The target is bS6, a protein of the small ribosomal subunit, from Ignavibacteria.

Target sequence: MRRNNYESGVIINATLDDTQIDTIVAKFKELIASNGGDLKNTDLWGRKRLAYIIQKQKVGYYVFFRFEAPSEFILKLERMYKLDENILRFLTLKLDKYALGELEKQTANQALKAEPILETVIAETPEIPETPAAANGDVKEDDK

The site spans the face of a β-sheet, its neighboring loops, and helical and loop segments toward the C-terminus. The binder is a 64-residue miniprotein with three helices. All structures and outcomes described here come from prediction, not experiment.

Starting binder sequence: SSELLKQMRAMFEIQSEPPGIKFSEKHRKRLKEYMDKAFDGEISFEEFLKIYKEIKEEAKKENQ

Here is the predicted structure of the unmutated complex.
């Protein structure tokens, strides 16, 4: 049975009260544990105002689960996310040893991150060149 | 990979309203459209982040 490390990010309907949200978080922790998973970390980002509406919601509760589990469990996890009407958005990423090493450093050094991840990633992202001809099929060159 | 993990977390941060920048409804619709495509796998996280950079700069100019 192949086991991998995963990070699973979830946005929960934040119109729910704290007790209801805690119950949902606990449900997925138990799902991980009962399916042979080994939960390594739960990172609660809390309630955040959404930049746009998702399923009629303006606020979401952000949770990240890091765990080791059998690879076949991921299909079940994501199916359970899809079936839960309180899950607004989710994404699960398989971690390699390098990504896992970075997460372990962050966990050990959780007192204040040196800089926000978003700003670091934005700075490392190349500038967008002019749209390739194949992108949206929009080629508005003024050579005519 | 470590870069893909950073990009994933950035995608989640972008879902939240950034402090100090006001997005127009046009920009919010564009954000949602491309974010949906990224989560559906139609575009990469890197491609989305380039688009987000554009939207952010446009919004900054409109706020100034």
């Amino acid at each position: 049975m192949r086991r991998n490390n995963y990070e699973s990010g979830v946005i929960i309907n934040a119109t729910l009260d704290d007790t209801q949200i805690d119950t949902i978080v606990a449900k997925f922790k138990e799902l991980i544990a009962s399916n042979g998973g080994d939960l390594k970390n739960t990172d609660l980002w809390g309630r955040k105002r959404l930049a746009y509406i998702i399923q009629k919601q303006k606020v979401g509760y952000y949770v990240f689960f890091r765990f080791e589990a059998p690879s076949e469990f991921i299909l079940k996890l994501e199916r359970m996310y899809k079936l839960d009407e309180n899950i607004l958005r989710f994404l699960t990423l398989k971690l390699d040893k390098y990504a896992l090493g970075e997460l372990e450093k962050q966990t050990a050094n959780q007192a204040l991150k040196a800089e926000p991840i978003l700003e670091t990633v934005i700075a490392e992202t190349p500038e967008i060149p002019e749209t390739p001809a194949a992108a949206n099929g929009d080629v508005k060159e003024d050579d005519k | 990979s470590s870069e893909l993990l950073k990009q994933m977390r950035a995608m989640f941060e972008i879902q939240s309203e950034p402090p100090g920048i006001k997005f127009s409804e046009k920009h919010r619709k564009r954000l949602k459209e491309y974010m949906d495509k990224a989560f559906d796998g139609e575009i990469s996280f890197e491609e989305f982040l380039k688009i987000y950079k554009e939207i952010k700069e446009e919004a900054k100019k409109e706020n100034q």

In the starting model, binder helix 1 lays Met8 and Phe12 on the sheet, around target Phe64 and Leu91. Helix 2 meets target Tyr52 and Arg89, while helix 3 lies along the target stretch from Val121 to Ile128. Each mutant makes substitutions in the running best, initially this starting binder, and is compared with it.

## Mutant 1: Met8→Pro/Ala10→His

In helix 1, Met8 rests on target Glu7, Phe64, Leu91 and Leu93, and Ala10 on target Leu118 and Val121. The pair is strongly disfavored by the calculation, and no reliable binding pose emerges. Proline probably disrupts the helix and histidine may crowd its neighbors, but their effects cannot be separated.

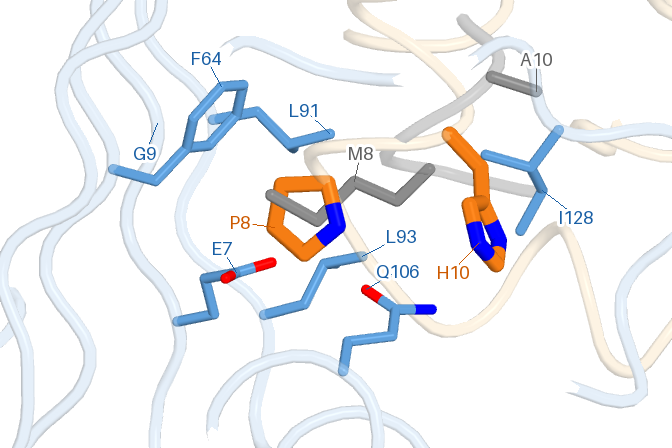
Met8→Pro/Ala10→His with target Glu7, Phe64, Leu91 and Leu93, showing old side chains in gray, new ones in orange and target residues in blue. In every panel, a dashed line is a polar contact in that particular model; some don't hold up in repeat predictions, and the text doesn't count them.

## Mutant 2: Leu4→Trp

Leu4, early in helix 1, leans on target Leu93. The mutant is a much poorer predicted binder and cannot be placed confidently on the target. A likely explanation is that the indole ring is too bulky for this spot.

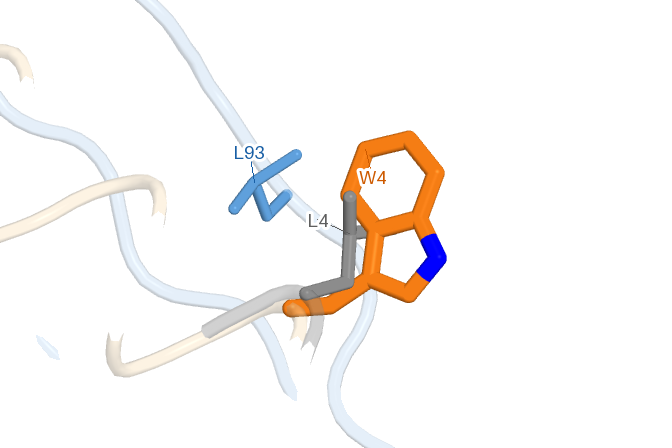
Leu4→Trp beside target Leu93.

## Mutant 3: Ser1→Tyr

The binder's N-terminal Ser1 grazes target Asp96 and Ala99. Tyrosine here is computed to be unfavorable. It additionally brushes target Tyr98 and Glu102 without settling against them, while binder Phe12 loses contact with target Val10 and Phe90. The ring seems to offer too little to offset looser packing elsewhere.

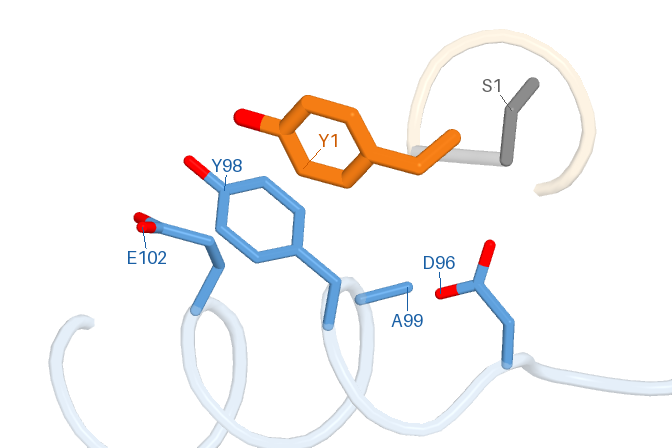
Ser1→Tyr with target Asp96, Tyr98, Ala99 and Glu102.

## Mutant 4: Arg9→Glu/Glu13→Ser

On helix 1, Arg9 forms a salt bridge with target Glu7, and Glu13 touches target Leu118 and hydrogen-bonds to its backbone. The calculation heavily disfavors the pair, leaving the pose uncertain. Glutamate at position 9 would plausibly repel target Glu7, and serine may be too short to keep the backbone bond.

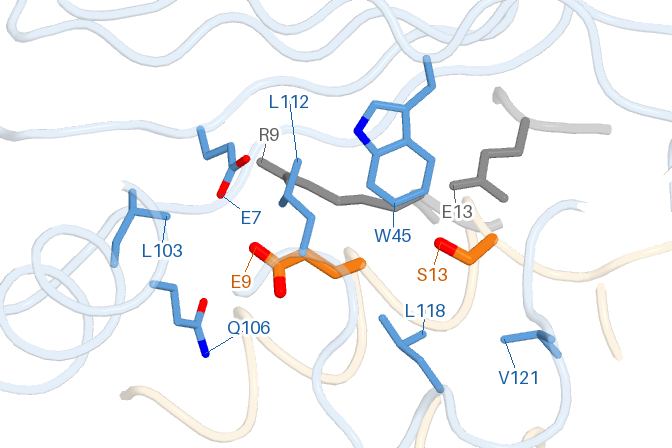
Arg9→Glu/Glu13→Ser with target Glu7, Trp45 and Leu118.

## Mutant 5: Leu4→Thr/Leu49→Phe

Binder Leu4 touches target Leu93, and Leu49, in helix 3, touches target Val121. This mutant is a better predicted binder and becomes the running best. Thr4 keeps the Leu93 contact, while Phe49 spans target Val121 and Thr125. The ring's greater reach is a plausible source of the gain, though neither substitution is tested alone.

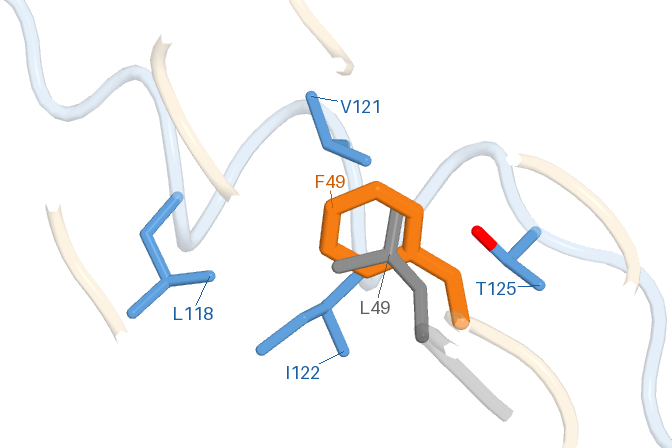
Leu49→Phe with target Leu118, Val121, Ile122 and Thr125.

## Mutant 6: Leu5→Ile/Ile51→Val

Leu5 in helix 1 sits among target Glu7, Leu93, Leu95 and Leu103, whereas Ile51 in helix 3 has no lasting target contact. The combination is computed to be unfavorable. Ile5 keeps those partners and adds target Ala99, and Val51 stays off the interface, but binder Gln15 loses hydrogen bonds to target Ala51 and Tyr52. β-branching may nudge helix 1, or valine may alter the binder's own packing.

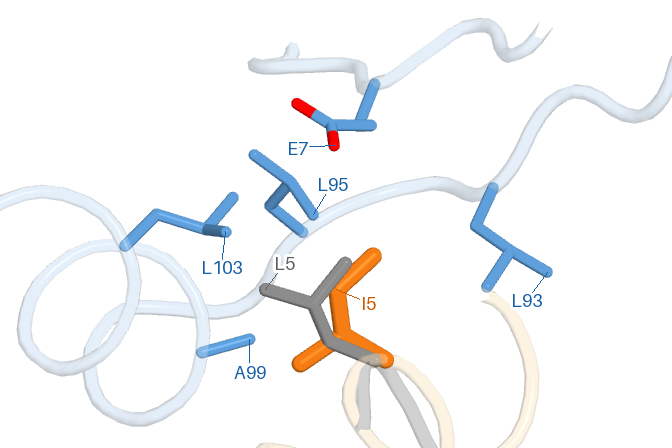
Leu5→Ile among target Glu7, Leu93, Leu95, Ala99 and Leu103.

## Mutant 7: Ser16→Asp/Phe39→Gln/Lys56→Leu

Ser16, in the loop after helix 1, touches target Lys48 and hydrogen-bonds through its backbone to target Tyr62. Phe39 in helix 2 covers target Arg89, Phe90 and Leu91, and Lys56 in helix 3 skims target Ile122. Predicted binding is far poorer, with no dependable pose. Replacing a ring with a polar amide over a largely hydrophobic patch is one possible cause among the three changes.

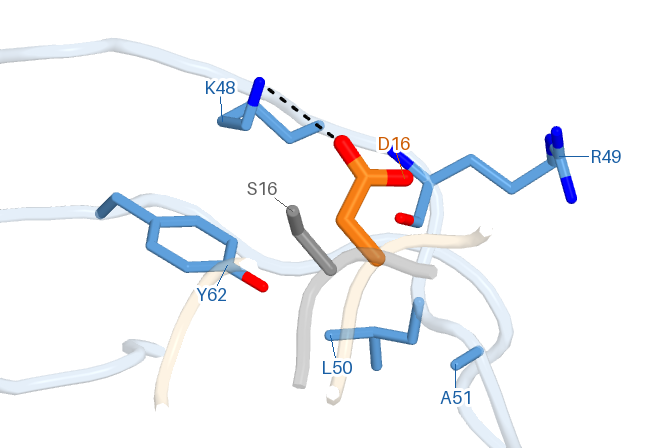
Ser16→Asp with target Lys48, Arg49, Ala51 and Tyr62.

## Mutant 8: Ser1→Met/Thr4→Leu/Ile51→Leu

Binder Ser1 lightly touches target Asp96 and Ala99, Thr4 meets target Leu93, and Ile51 lies off the interface. The calculation disfavors this set. Met1 now rests on target Asp96, the restored Leu4 still meets Leu93, and Leu51 finds no steady partner. These contacts do not explain the decline.

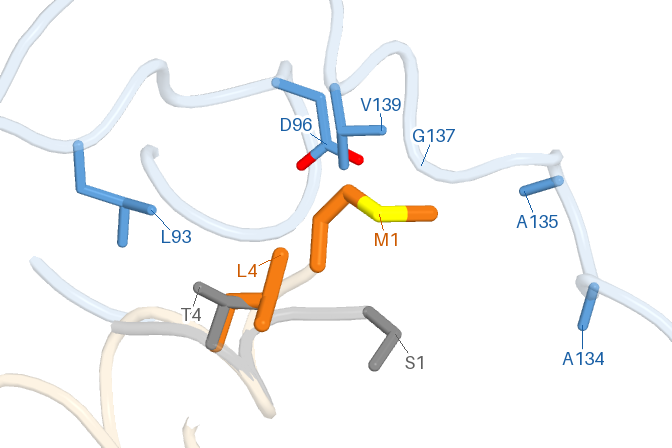
Ser1→Met/Thr4→Leu with target Leu93 and Asp96, the old binder superimposed on the new pose.

## Mutant 9: Gln15→Tyr/Arg30→Ser/Ile51→Met

Gln15, at the end of helix 1, hydrogen-bonds to target Tyr52 and Arg89 and, through its backbone, to target Ala51 and Tyr62. Arg30 in helix 2 and Ile51 in helix 3 make no persistent target contact. The result is computed to be highly unfavorable.

Tyr15 packs broadly and keeps bonds to target Ala51 and Arg89, but lacks those to Tyr52 and Tyr62. Ser30 stays clear, and Met51 just reaches target Ile128. Extra packing may be a poor trade for glutamine's polar network, although the other substitutions could also unsettle the binder's helices.

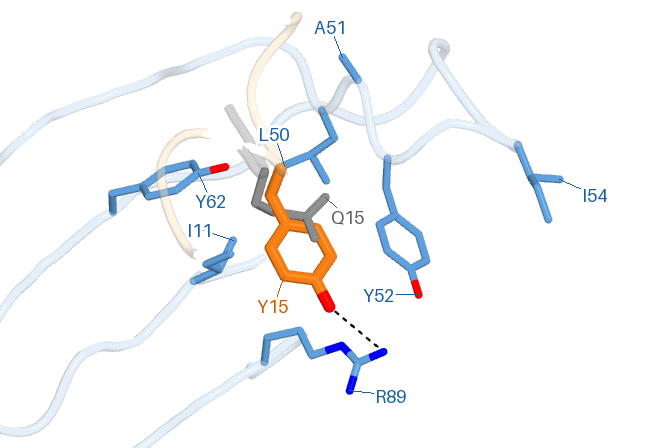
Gln15→Tyr with target Ile11, Ala51, Tyr52, Tyr62 and Arg89.

## Mutant 10: Met35→Gln/Lys53→Asp

Met35 in helix 2 lies against target Tyr52. Lys53 in helix 3 hydrogen-bonds to the backbone of target Ile122 and Thr125 and pairs with target Glu127. The mutant is a far poorer predicted binder, and its placement is unresolved. Aspartate cannot donate those bonds and would probably repel Glu127, while the more polar Gln35 may add to the cost.

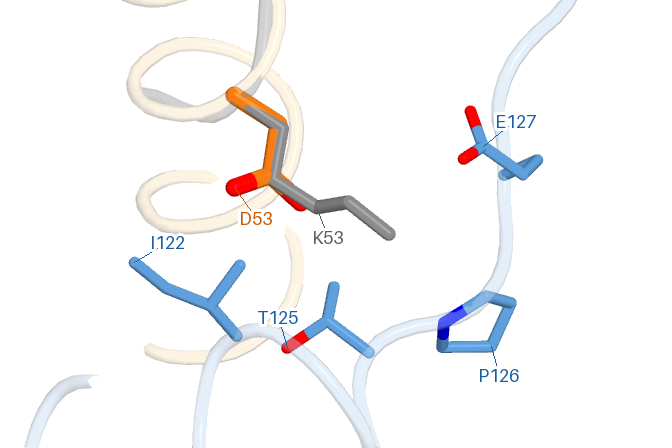
Lys53→Asp with target Ile122, Thr125, Pro126 and Glu127, the mutant superimposed on the earlier pose.

## Mutant 11: Ala10→Val

Binder Ala10 tucks its methyl group against target Leu118 and Val121. This single substitution is strongly disfavored by the calculation. Valine adds contact with target Ile117, but binder Arg9 loses that same partner, and binder Glu13 loses its bond to the target Leu118 backbone. The branched side chain seems to wedge apart helices that alanine lets sit close.

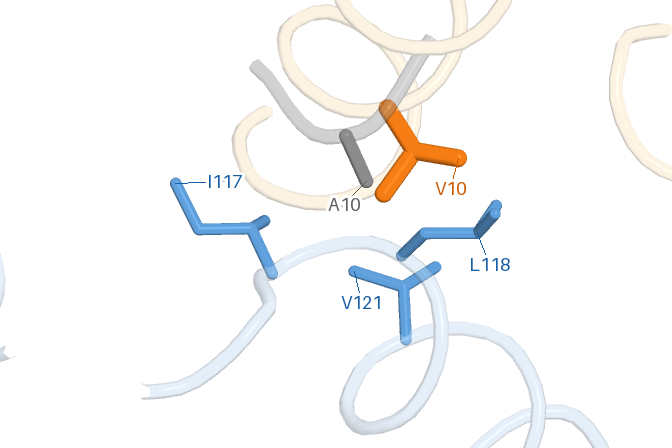
Ala10→Val with target Ile117, Leu118 and Val121.

## Mutant 12: Ser1→Met/Glu13→Leu/Ser16→Thr

Binder Ser1 skims target Asp96 and Ala99. Glu13 touches target Trp45 and bonds to the target Leu118 backbone, and Ser16 meets target Lys48 and Tyr62. Together the substitutions are computed to be very unfavorable.

Met1 reaches target Glu102, and Leu13 keeps the packing without the hydrogen bond. Thr16 switches to target Ala51, while binder Gln15 loses its bonds to target Tyr52 and Tyr62. Disturbing this polar network may be the main cost.

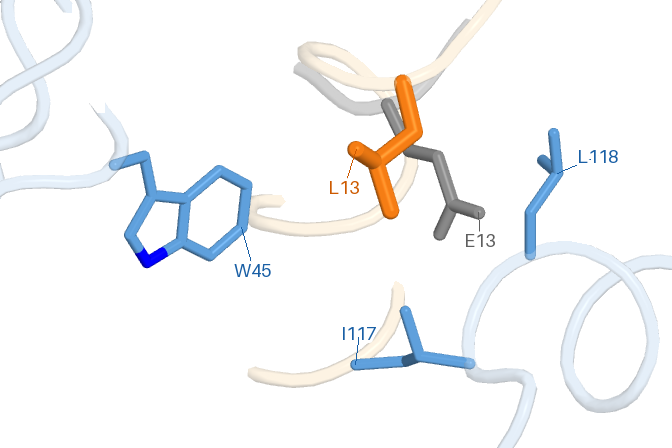
Glu13→Leu with target Trp45, Ile117 and Leu118.

## Mutant 13: Lys56→Arg

Lys56 in helix 3 makes only glancing contact with target Ile122. Arginine is favored by the calculation and joins Thr4 and Phe49 in the running best. It lies against target Ile122 and forms a salt bridge with target Glu119, probably because its longer reach and broad guanidinium group suit that acid better.

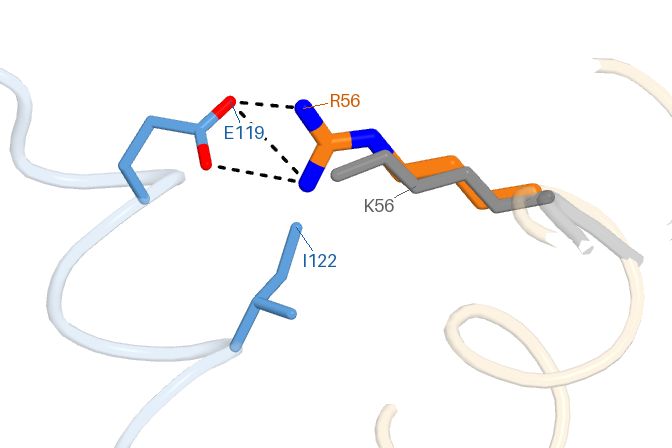
Lys56→Arg with target Glu119 and Ile122.

## Mutant 14: Glu13→Lys/Phe39→Met/Lys53→Arg

Binder Glu13 meets target Trp45 and the Leu118 backbone, and Phe39 covers target Arg89 through Leu91. Lys53 engages target Glu127 and the backbone of Ile122 and Thr125. The mutant is a better predicted binder, so all three substitutions are carried forward.

Lys13 forms a salt bridge with target Glu115 and touches target Ala114 and Leu118, despite lying near the target's positive Lys48. Arg53 loses the salt bridge but adds a bond to the backbone of target Pro126, and Met39 retains only target Arg89. The new polar contacts may outweigh the reduced packing, though no single substitution can be credited.

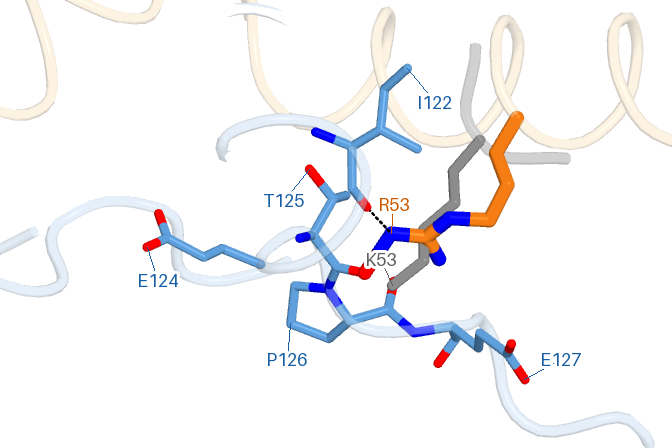
Lys53→Arg with target Ile122, Thr125, Pro126 and Glu127.

## Mutant 15: Glu3→Arg/Arg9→Glu

In helix 1, Glu3 lies near the like-charged target Glu124, while Arg9 now pairs with target Glu7 and Asp43. The charge swap is computed to be strongly unfavorable. Arg3 merely grazes target Pro126, and Glu9 sits beside target Glu7 with both salt bridges gone. As in mutant 4, repulsion at position 9 is the likely problem, although neither mutant isolates it.

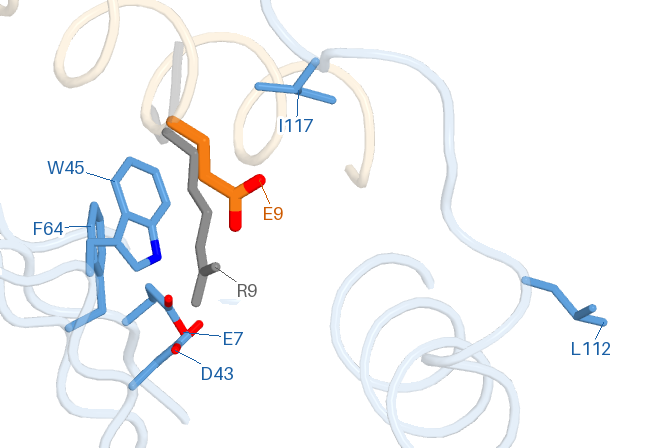
Arg9→Glu with target Glu7, Asp43, Trp45 and Ile117.

## Mutant 16: Leu31→Phe/Lys32→Asn/Arg53→Met

Leu31 and Lys32 in helix 2 both touch target Tyr52, with Lys32 also near target Arg89. Binder Arg53 bonds to the backbone of target Ile122, Thr125 and Pro126. This is a much poorer predicted binder, and its pose shifts.

Phe31 stays on target Tyr52, and Asn32 gains hydrogen bonds to target Ile53 and Arg89, but Met53 has no stable hold on the target. Losing that helix 3 anchor plausibly outweighs the new bonds.

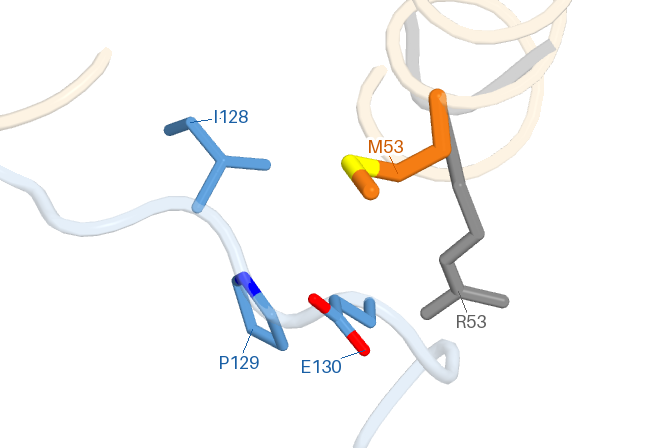
Arg53→Met with target Ile128, Pro129 and Glu130, the old binder superimposed on the new pose.

## The best design and what the target wants

Mutant 14 is the best overall and a far better predicted binder than the start. It carries Leu4→Thr/Glu13→Lys/Phe39→Met/Leu49→Phe/Lys53→Arg/Lys56→Arg, although the Arg56 salt bridge is not among the contacts in its model.

Final binder sequence: SSETLKQMRAMFKIQSEPPGIKFSEKHRKRLKEYMDKAMDGEISFEEFFKIYREIREEAKKENQ

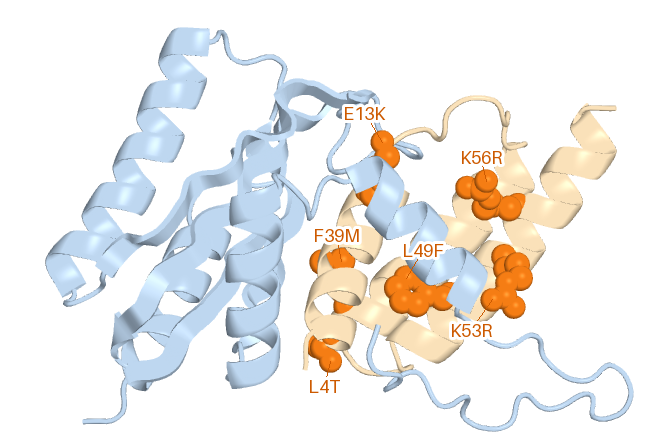
The final complex, with the target pale blue, the binder pale orange and side chains that differ from the start as orange spheres.

The predictions favor a hydrophobic face on helix 1, with binder Leu5, Met8 and Phe12 covering the sheet around target Phe64, Leu91 and Leu93. Phe12 is never substituted, so its role is inferred from contacts alone. Beside this face, they favor a small alanine at position 10 and a modest side chain such as threonine at 4. On helix 3, the best design sets Phe49 against target Val121 and Thr125.

Around that packing, the calculations prefer positive side chains facing target acids: Arg9 toward Glu7 and Asp43, Lys13 toward Glu115 and, less certainly, Arg56 toward Glu119. They also favor a long hydrogen-bond donor at binder position 53 for the target backbone, and binder Gln15 and Ser16 for the polar network around target Ala51, Tyr52 and Tyr62.

The clearest things to avoid, each disfavored alone, are tryptophan at binder position 4, valine at 10 and, less severely, tyrosine at 1. The combined mutants also argue against proline within helix 1, an acid at 9, and an acidic or nonpolar residue at 53. In these models, added contacts tend not to help when they come at the expense of the hydrogen bonds around Gln15 or position 53.